# Fitting a nanobody to a cyanobacterial metal-binding protein

How does a binder grip a surface where greasy and charged groups sit side by side? This site on a metal-binding protein from Cyanophyceae combines a loop bearing tryptophan, proline and histidine with helices that mix leucines, lysines and acids. Covering the hydrophobic parts risks stripping water from polar neighbours, which then need new partners.

The target sequence: MSKHILFICKSCNAKSEQEHTSDPSDGTKLLNQLQILHQTWPHQADLEIREVGCLWTCSSPCAVAFSAPDKATYLFTQVPATESAKALLKFGEHYLASNDGTIPWKHFPEALQSASIAKIPSV

The starting nanobody: QVQLQESGGGLVQAGGSLRLSCAASGNTEDINLMGWYRQAPGKEREFVAAILTTGRANYADSVKGRFTISRDNAKNTVYLQMNSLKPEDTAVYYCASLLEDYWGQGTQVTVSS

Co-folded model of the target and the binder:
Amino acid sequence: MSKHILFICKSCNAKSEQEHTSDPSDGTKLLNQLQILHQTWPHQADLEIREVGCLWTCSSPCAVAFSAPDKATYLFTQVPATESAKALLKFGEHYLASNDGTIPWKHFPEALQSASIAKIPSV
Amino acid sequence: QVQLQESGGGLVQAGGSLRLSCAASGNTEDINLMGWYRQAPGKEREFVAAILTTGRANYADSVKGRFTISRDNAKNTVYLQMNSLKPEDTAVYYCASLLEDYWGQGTQVTVSS
């Protein structure tokens, strides 16, 4: 199976950096939840979680992207930091199963249907 | 709602074989991944094997080479062929769709020495 990657912006945060709190950023909260579920997820070897920098996410965290060779790329923004990790892996299961990355809208989990979405065709 | 029903468990001698079945019914359209988990007395439930609708399968290290998972998408049924069974395979085996949190009732597999 070709390498499938879920990119996640760790630094996305609705709070400004000057609020030096002990709380994780919104991107870190999502990443931590996703890593926990991914560890026990049977297809963890088939979908890599990879951190990327995201410098300009303000009040509308989080940003994630699904990409694989010969498949469409999906960029999601405004993904809720809480309660979205399971939705991301459910989408990942459909993405793994799709030949070209086309996924019917009815299979998008609700948290991702309410996000801002871009689909970039494969090259 | 999805219902998962296991069958095929029982008592078998070490070195023997069993084939488990898991039939899924209800609104199964959104389920791509189905798998088997097991729980021995006094232990945590552990992953055994899982399979995507595409046939891509993954296994726990403890069962690789002995167990084979397969599926019939037309019947919404997943199978676990268990060969070269060992007493340590004794457990209740559950069919599951992990991310949707659907679980079967479980079927007992007992491997006698």
């Amino acid at each position: 199976m070709s390498k499938h990657i879920l990119f996640i912006c760790k630094s996305c945060n609705a709070k400004s950096e000057q609020e030096h709190t002990s709380d994780p950023s919104d991107g870190t909260k999502l990443l931590n939840q996703l890593q926990i579920l991914h560890q026990t997820w049977p297809h963890q070897a088939d979908l890599e979680i990879r951190e990327v920098g995201c410098l300009w996410t303000c009040s509308s965290p989080c940003a994630v992207a699904f990409s694989a060779p010969d498949k469409a790329t999906y960029l999601f923004t405004q993904v809720p930091a809480t309660e979205s990790a399971k939705a991301l892996l459910k989408f990942g299961e459909h993405y793994l199963a799709s030949n070209d990355g086309t996924i019917p809208w009815k299979h998008f989990p609700e948290a991702l249907q309410s996000a801002s979405i871009a689909k970039i065709p494969s090259v | 709602q999805v219902q998962l029903q296991e069958s095929g468990g029982g008592l078998v001698q070490a070195g023997g074989s069993l084939r488990l079945s898991c039939a899924a019914s209800g609104n199964t359209e959104d389920i791509n991944l189905m798998g088997w988990y097991r729980q021995a007395p006094g232990k945590e439930r552990e992953f055994v094997a899982a399979i995507l609708t595409t046939g891509r399968a993954n296994y726990a290290d403890s069962v690789k080479g002995r167990f084979t998972i397969s599926r019939d998408n037309a019947k919404n049924t997943v199978y676990l062929q268990m060969n070269s069974l060992k007493p340590e395979d004794t457990a209740v085996y559950y069919c599951a769709s992990l991310l949707e949190d659907y679980w079967g009732q479980g079927t007992q597999v007992t491997v006698s020495s």

All structures and binding outcomes here are computed predictions, untested by experiment. Residues are numbered sequentially along each chain, without an antibody numbering scheme.

Initially, the binder's CDR1 loop lies against target His94 and its neighbours, CDR2 covers target Pro42 and His43, and CDR3 reaches between target Trp41 and a helix. Each candidate makes one or two substitutions in the parent, the best binder so far.

## 1. Asn58 to Ile

Q: Asn58 in CDR2 hydrogen-bonds to the target's His43, Asp46 and Pro42 backbone. Does changing it to Ile make the binder stick better?

A: No, predicted binding is far worse, and no reliable complex emerges. Isoleucine's side chain cannot form hydrogen bonds, so it probably leaves this polar patch unsatisfied.

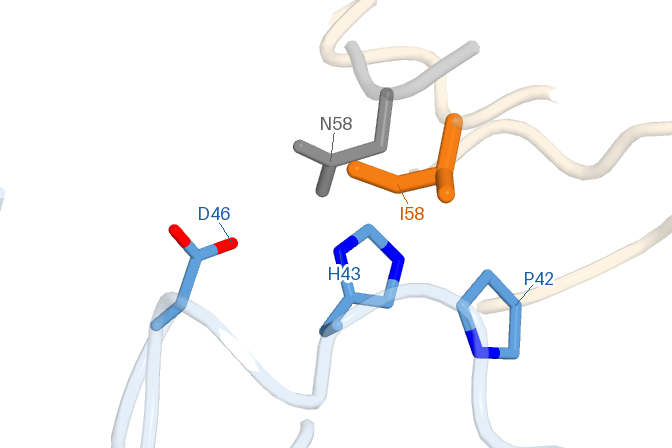
Asn58 to Ile beside target Pro42, His43 and Asp46, with the old side chain gray, the new one orange and target residues blue. Dashes in these pictures mark polar contacts in a single prediction; only those that persist from model to model count as bonds in the text.

## 2. Leu98 to Tyr

Q: Leu98 in CDR3 only grazes target Thr40, Trp41 and Pro42. Should we expect Tyr to boost binding?

A: No, expect a decline. Tyrosine rests against target Thr40 and Trp41 and hydrogen-bonds to the threonine, but binder Asp30 loses its bonds to target Lys90 and His94. Accommodating the ring may shift the binder at CDR1's expense.

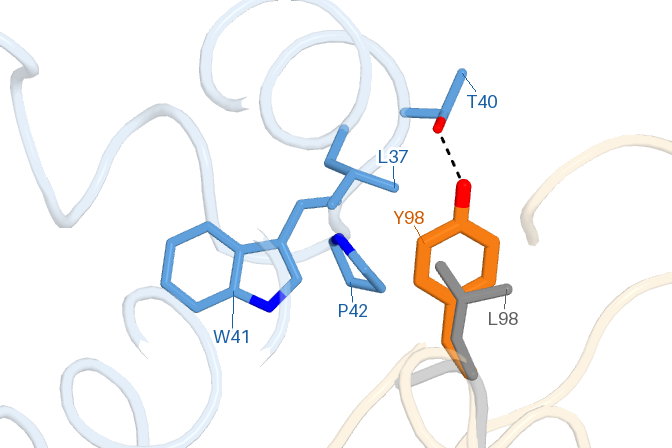
Leu98 to Tyr beside target Leu37, Thr40, Trp41 and Pro42.

## 3. Ile51 to Val and Asn58 to Gly

Q: In CDR2, Ile51 skims target His43, while Asn58 bonds to target Pro42, His43 and Asp46. Might a candidate with Val51 and Gly58 bind more poorly?

A: Yes, much poorer binding is expected, and the binder's placement becomes uncertain. Losing the asparagine's hydrogen bonds would fit candidate 1, although these two substitutions cannot be separated.

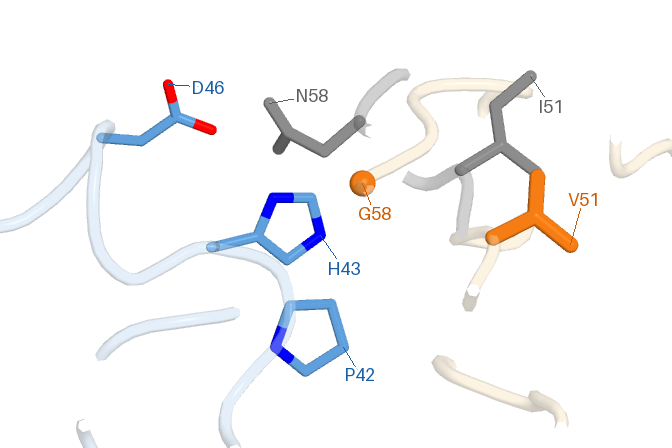
Asn58 to Gly and Ile51 to Val with target Pro42, His43 and Asp46.

## 4. Glu29 to Phe

Q: Glu29 in CDR1 forms a salt bridge with target Lys106. Does Phe leave binding better or worse than the parent's?

A: Worse, by prediction, with no dependable structure to inspect. A bulky hydrophobic ring may suit this charged spot poorly. This result alone cannot show whether the salt bridge matters.

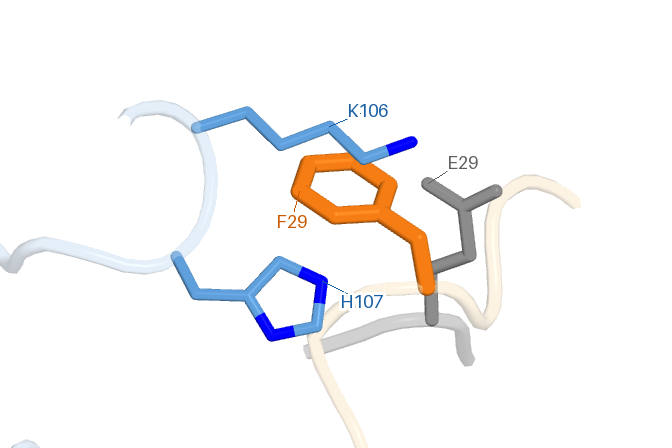
Glu29 to Phe near target Lys106 and His107.

## 5. Ala50 to Gly and Leu98 to Val

Q: Ala50 in CDR2 rests on target Pro42, and Leu98 brushes target Thr40 through Pro42. In what direction, if any, would Gly50 with Val98 move binding?

A: Sharply downward in the prediction, which finds no convincing arrangement. Both substitutions remove carbon near the target's proline and may loosen the fit, but either could be responsible.

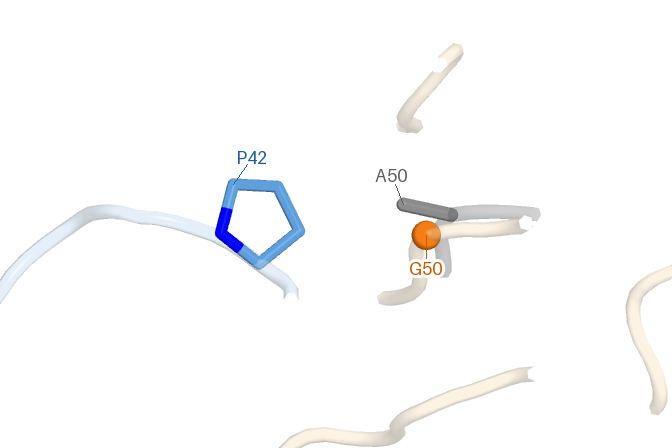
Ala50 to Gly beside target Pro42.

## 6. Leu99 to Phe

Q: Leu99 in CDR3 nestles among target Trp41, Lys86, Leu89, Lys90 and Glu93. Does Phe make the binder stick better?

A: No, modelled binding is far worse, and the complex is uncertain. The carbon stems of lysine and glutamate can help line a hydrophobic pocket, and this one probably fits a branched leucine better than a broad, flat ring.

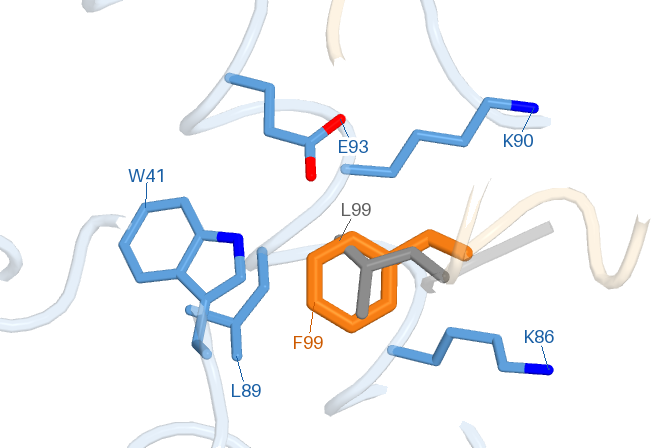
Leu99 to Phe among target Trp41, Lys86, Leu89, Lys90 and Glu93.

## 7. Asn32 to Pro

Q: Asn32 in CDR1 lies against target Glu93 and His94, hydrogen-bonding to the latter. Should we expect Pro to boost binding?

A: Yes, a boost is predicted, and this candidate becomes the parent. Proline touches both residues without the hydrogen bond. Binder Asp30 also loses its bonds to target Lys90 and His94, and binder Leu99 leaves target Lys86, so the contacts do not explain the gain.

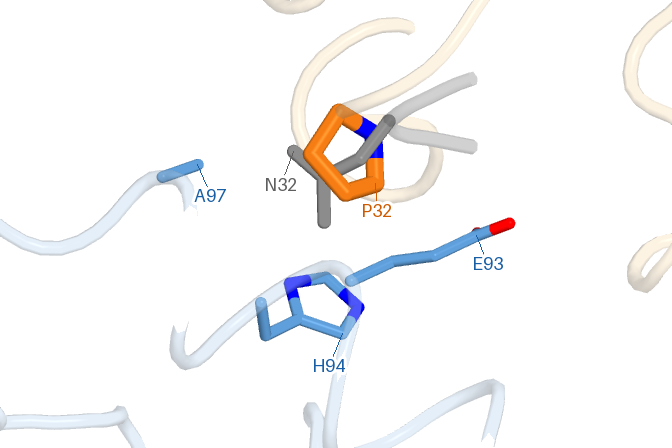
Asn32 to Pro beside target Glu93, His94 and Ala97.

## 8. Ile31 to Leu and Arg56 to Ser

Q: Ile31 in CDR1 has no lasting target contact, while Arg56 in CDR2 touches target Met1 and forms a salt bridge with target Asp46. Might Leu31 with Ser56 bind more poorly?

A: No, predicted binding is similar, and the parent stays. Serine gives up the salt bridge, but binder Leu52 gains contact with target Leu96 and binder Asn58 bonds to the target's Pro42 backbone, perhaps compensating.

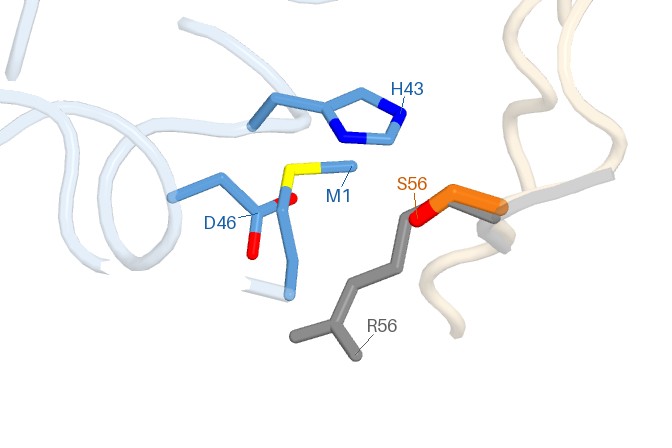
Arg56 to Ser near target Met1, His43 and Asp46.

## 9. Glu29 to Gly

Q: Glu29 still pairs with target Lys106. Does Gly leave binding better or worse than the parent's?

A: Neither: computed binding is about equal, so the parent stays. Glycine loses the salt bridge and merely brushes target His107. The bridge therefore looks dispensable, suggesting that the ring itself is the trouble in candidate 4.

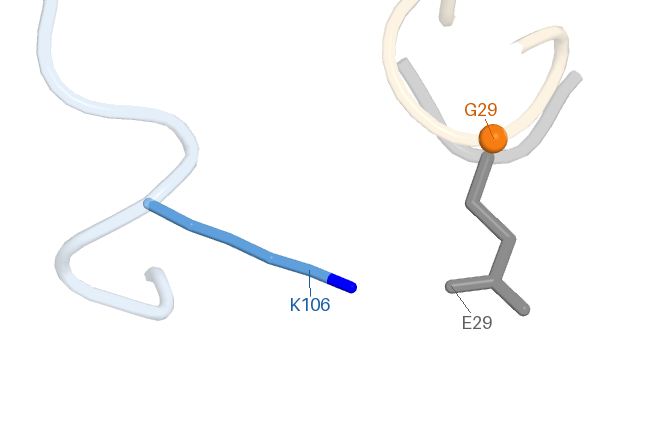
Glu29 to Gly near target Lys106.

## 10. Arg56 to Thr and Leu98 to Lys

Q: Arg56 meets target Met1 and Asp46, and Leu98 grazes target Thr40 and Pro42. Which way, if any, would Thr56 with Lys98 move binding?

A: Downward, according to the prediction. The salt bridge disappears, and neither new side chain makes much contact. Since candidate 8 tolerates losing the arginine, a charge at position 98 is the likelier cause, though it is not tested alone.

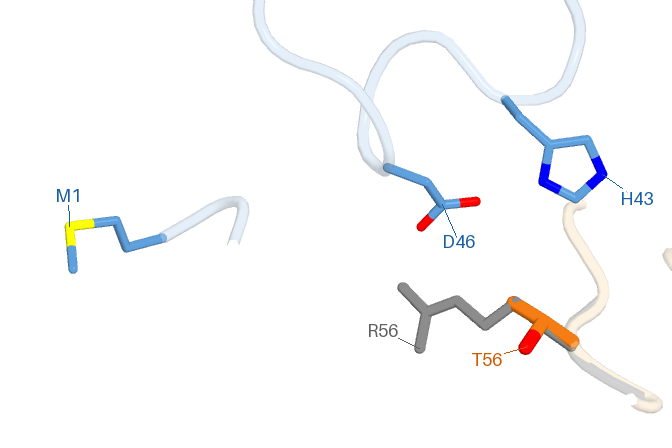
Arg56 to Thr near target Met1, His43 and Asp46.

## 11. Leu99 to Phe alongside Pro32

Q: In the present parent, Leu99 contacts target Trp41, Leu89, Lys90 and Glu93. Does Phe make this binder stick better?

A: No, predicted binding is again far worse. The ring keeps those neighbours and adds target Lys86, which also forms a salt bridge with binder Asp101. These extra contacts do not explain the fall, but they may conceal a strained fit.

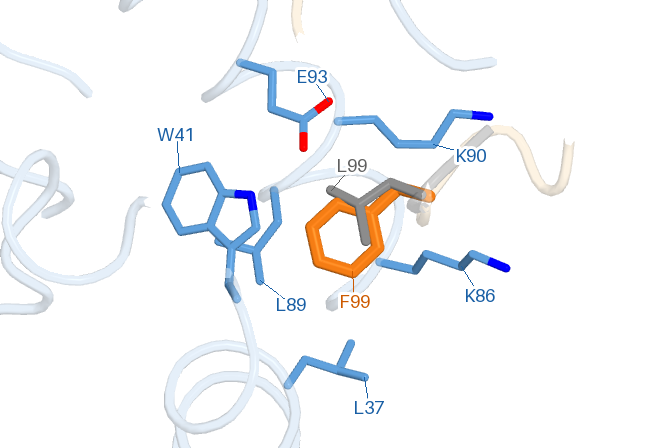
Leu99 to Phe among target Leu37, Trp41, Lys86, Leu89, Lys90 and Glu93.

## 12. Pro32 to Asp

Q: Pro32 sits against target Glu93 and His94. Should we expect Asp to boost binding?

A: No, expect little change, and Pro32 is retained. Aspartate keeps both contacts, reaches target Ala97 and hydrogen-bonds to target His94, while binder Asp30 regains bonds to target Lys90 and His94. This polar network appears to serve about as well as proline's packing.

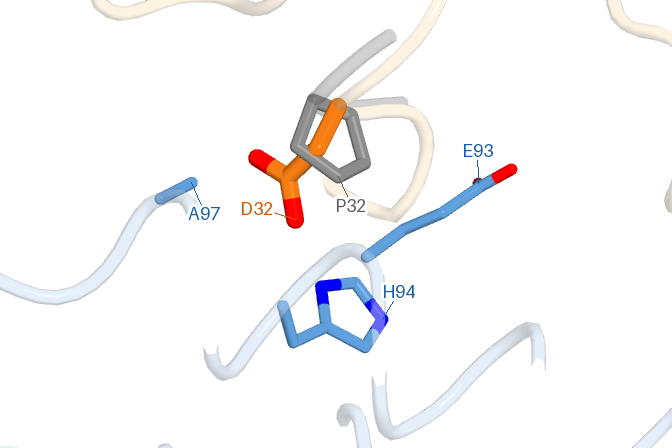
Pro32 to Asp beside target Glu93, His94 and Ala97.

## 13. Thr54 to Leu and Glu100 to Tyr

Q: Thr54 in CDR2 touches target Ala97, and Glu100 in CDR3 lies near the similarly charged target Glu93. Might Leu54 with Tyr100 bind more poorly?

A: No, similar binding is expected, and the parent stays. Leucine contacts target Ala97 and Asn99. Tyrosine removes the like-charge pairing, leans on target Lys90 and hydrogen-bonds to target His94. The contacts leave it unclear why these apparent gains bring no net benefit.

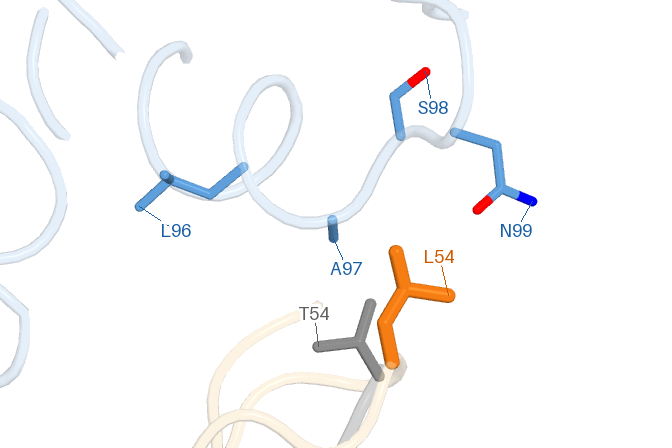
Thr54 to Leu beside target Leu96, Ala97, Ser98 and Asn99.

## 14. Ile31 to Leu and Leu33 to Asn

Q: In CDR1, Ile31 has no steady target partner, while Leu33 presses against target His43 and Glu93. Do Leu31 and Asn33 leave binding better or worse?

A: Better, by prediction, and both pass into the new parent. Asn33 hydrogen-bonds to both target residues, whereas Leu31 still makes no lasting contact. Binder Leu52 also gains target Leu96, and binder Asn58 bonds to the target's Pro42 backbone. An amide plausibly suits histidine and glutamate better than a hydrocarbon does, but the credit belongs to the pair.

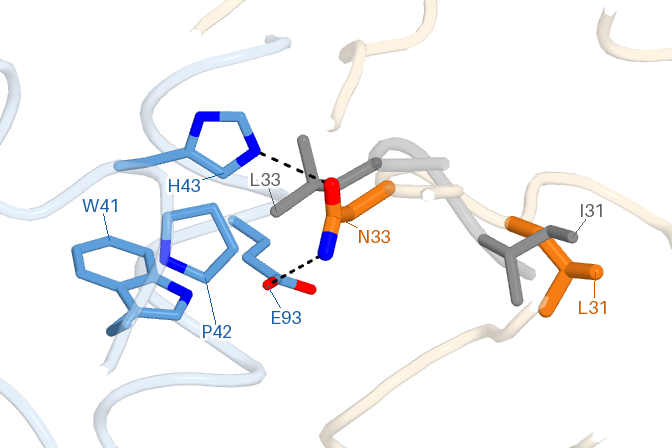
Leu33 to Asn and Ile31 to Leu with target Trp41, Pro42, His43 and Glu93.

## 15. Thr54 to Ser

Q: Thr54 rests on target Ala97. In what direction, if any, would Ser move binding?

A: Upward in the prediction, making this the new parent. Serine keeps that contact. Binder Asp30, Leu52 and Leu98 gain contacts with target His94, Glu93 and Pro42, respectively, although binder Asn58 loses its bond to the target backbone. Shedding a methyl group may let the loops settle more comfortably.

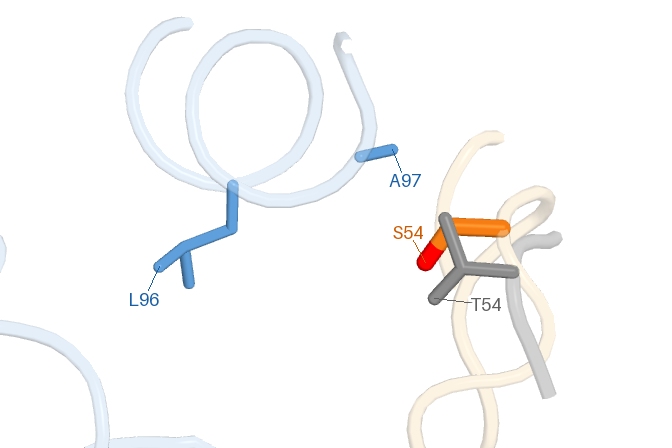
Thr54 to Ser beside target Leu96 and Ala97.

## 16. Leu52 to Tyr

Q: Leu52 in CDR2 fits between target His43, Glu93 and Leu96. Does Tyr make the binder stick better?

A: No, computed binding is far worse, with no trustworthy placement. Tyrosine is probably too large for this space between the target's loop and helix.

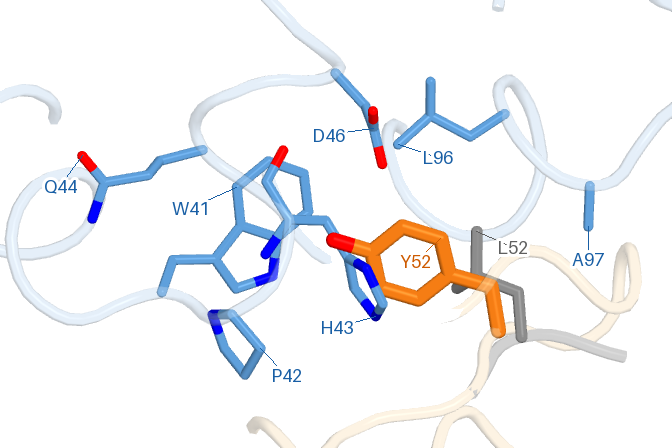
Leu52 to Tyr, overlaid on the parent's pose, with target Trp41, Pro42, His43, Gln44, Asp46, Leu96 and Ala97.

## 17. Ala50 to Asn

Q: Ala50 sets its methyl group against target Pro42. Should we expect Asn to boost binding?

A: No, expect a steep decline. Asparagine keeps the contact and hydrogen-bonds to target His43, but binder Asn33 loses its own bond to that histidine, and binder Arg56 leaves target Met1. The larger side chain may crowd an already satisfied spot.

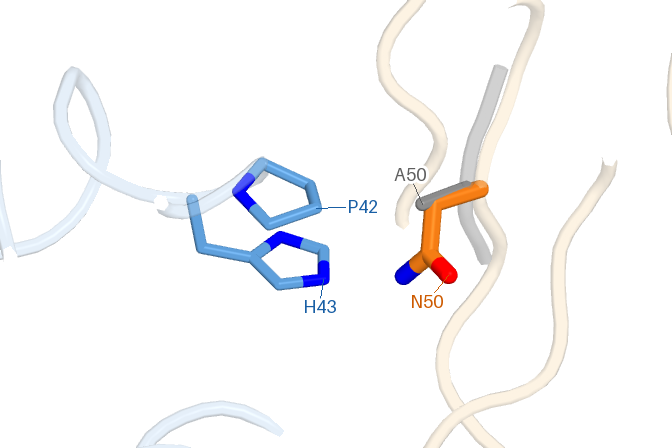
Ala50 to Asn beside target Pro42 and His43.

## 18. Leu52 to Tyr and Arg56 to Ile

Q: Leu52 contacts target His43, Glu93 and Leu96, while Arg56 engages target Met1 and Asp46. Might Tyr52 with Ile56 bind more poorly?

A: Yes, far poorer binding is expected, and no clear complex forms in the model. The tyrosine alone causes a large drop in candidate 16, so it may suffice here. Isoleucine's share is unknown.

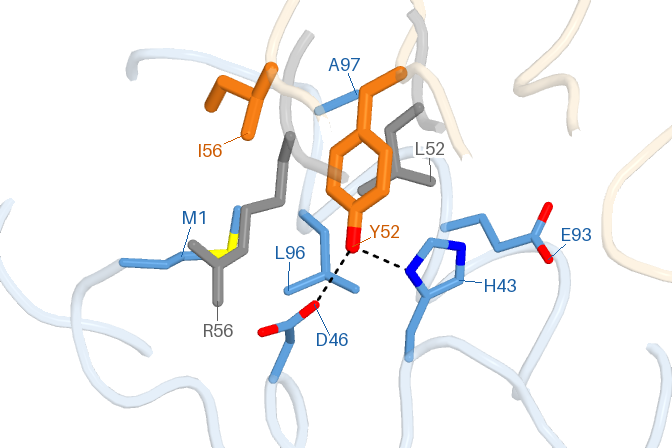
Leu52 to Tyr and Arg56 to Ile with target Met1, His43, Asp46, Glu93, Leu96 and Ala97.

## 19. Asn33 to Tyr and Leu52 to Gly

Q: Asn33 hydrogen-bonds to target His43 and Glu93, and Leu52 touches both, plus target Leu96. Do Tyr33 and Gly52 leave binding better or worse?

A: Much worse, by prediction, with the binder's position unresolved. One substitution swaps a compact amide for a bulky ring, and the other removes a packing side chain. Either could disrupt the fit.

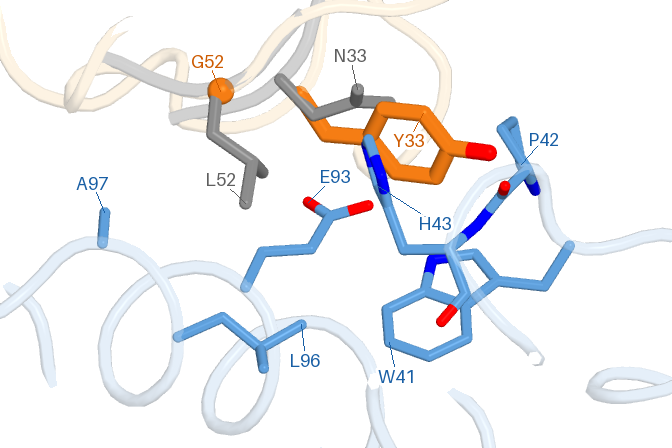
Asn33 to Tyr and Leu52 to Gly, overlaid on the parent's pose, with target Trp41, Pro42, His43, Glu93, Leu96 and Ala97.

## What this target wants

The best design is candidate 15, which carries Ile31 to Leu, Asn32 to Pro, Leu33 to Asn and Thr54 to Ser. It is predicted to bind far better than the starting nanobody, with a confidently modelled interface.

Its sequence: QVQLQESGGGLVQAGGSLRLSCAASGNTEDLPNMGWYRQAPGKEREFVAAILTSGRANYADSVKGRFTISRDNAKNTVYLQMNSLKPEDTAVYYCASLLEDYWGQGTQVTVSS

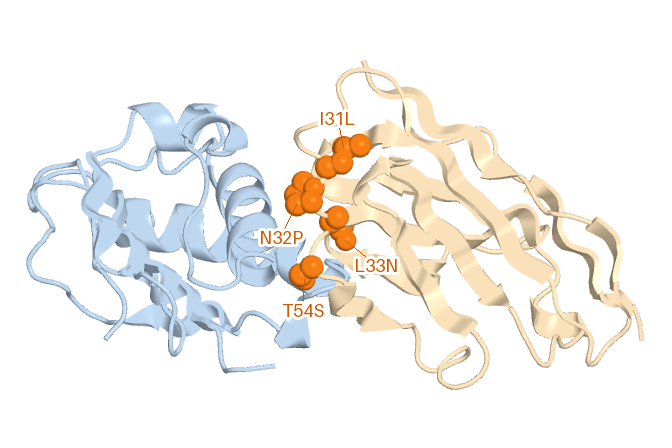
The final complex, with the target pale blue, the binder pale orange and side chains that differ from the start as orange spheres.

The predictions favor compact polar partners around the target's His43. Binder Asn58 links it to target Asp46, and binder Asn33, introduced together with Leu31, links it to target Glu93. Around them, the preference is for modestly sized hydrophobic side chains: binder Leu99 in the pocket beside target Trp41, binder Leu52 against target Leu96, and binder Ala50 on target Pro42. The binder's framework Phe47 also touches that proline but is never varied.

Along the target's helix, the predictions favor Pro or Asp at binder position 32 and a small Ser at 54. The salt bridges from binder Glu29 and Arg56 appear negotiable.

They disfavor the aromatic substitutions tried at binder positions 29, 52, 98 and 99, replacing the amide at 58, and enlarging position 50 to Asn. Extra contacts alone are a poor guide here: the predicted interface does best when side chains fit the available space and give the target's polar groups a partner.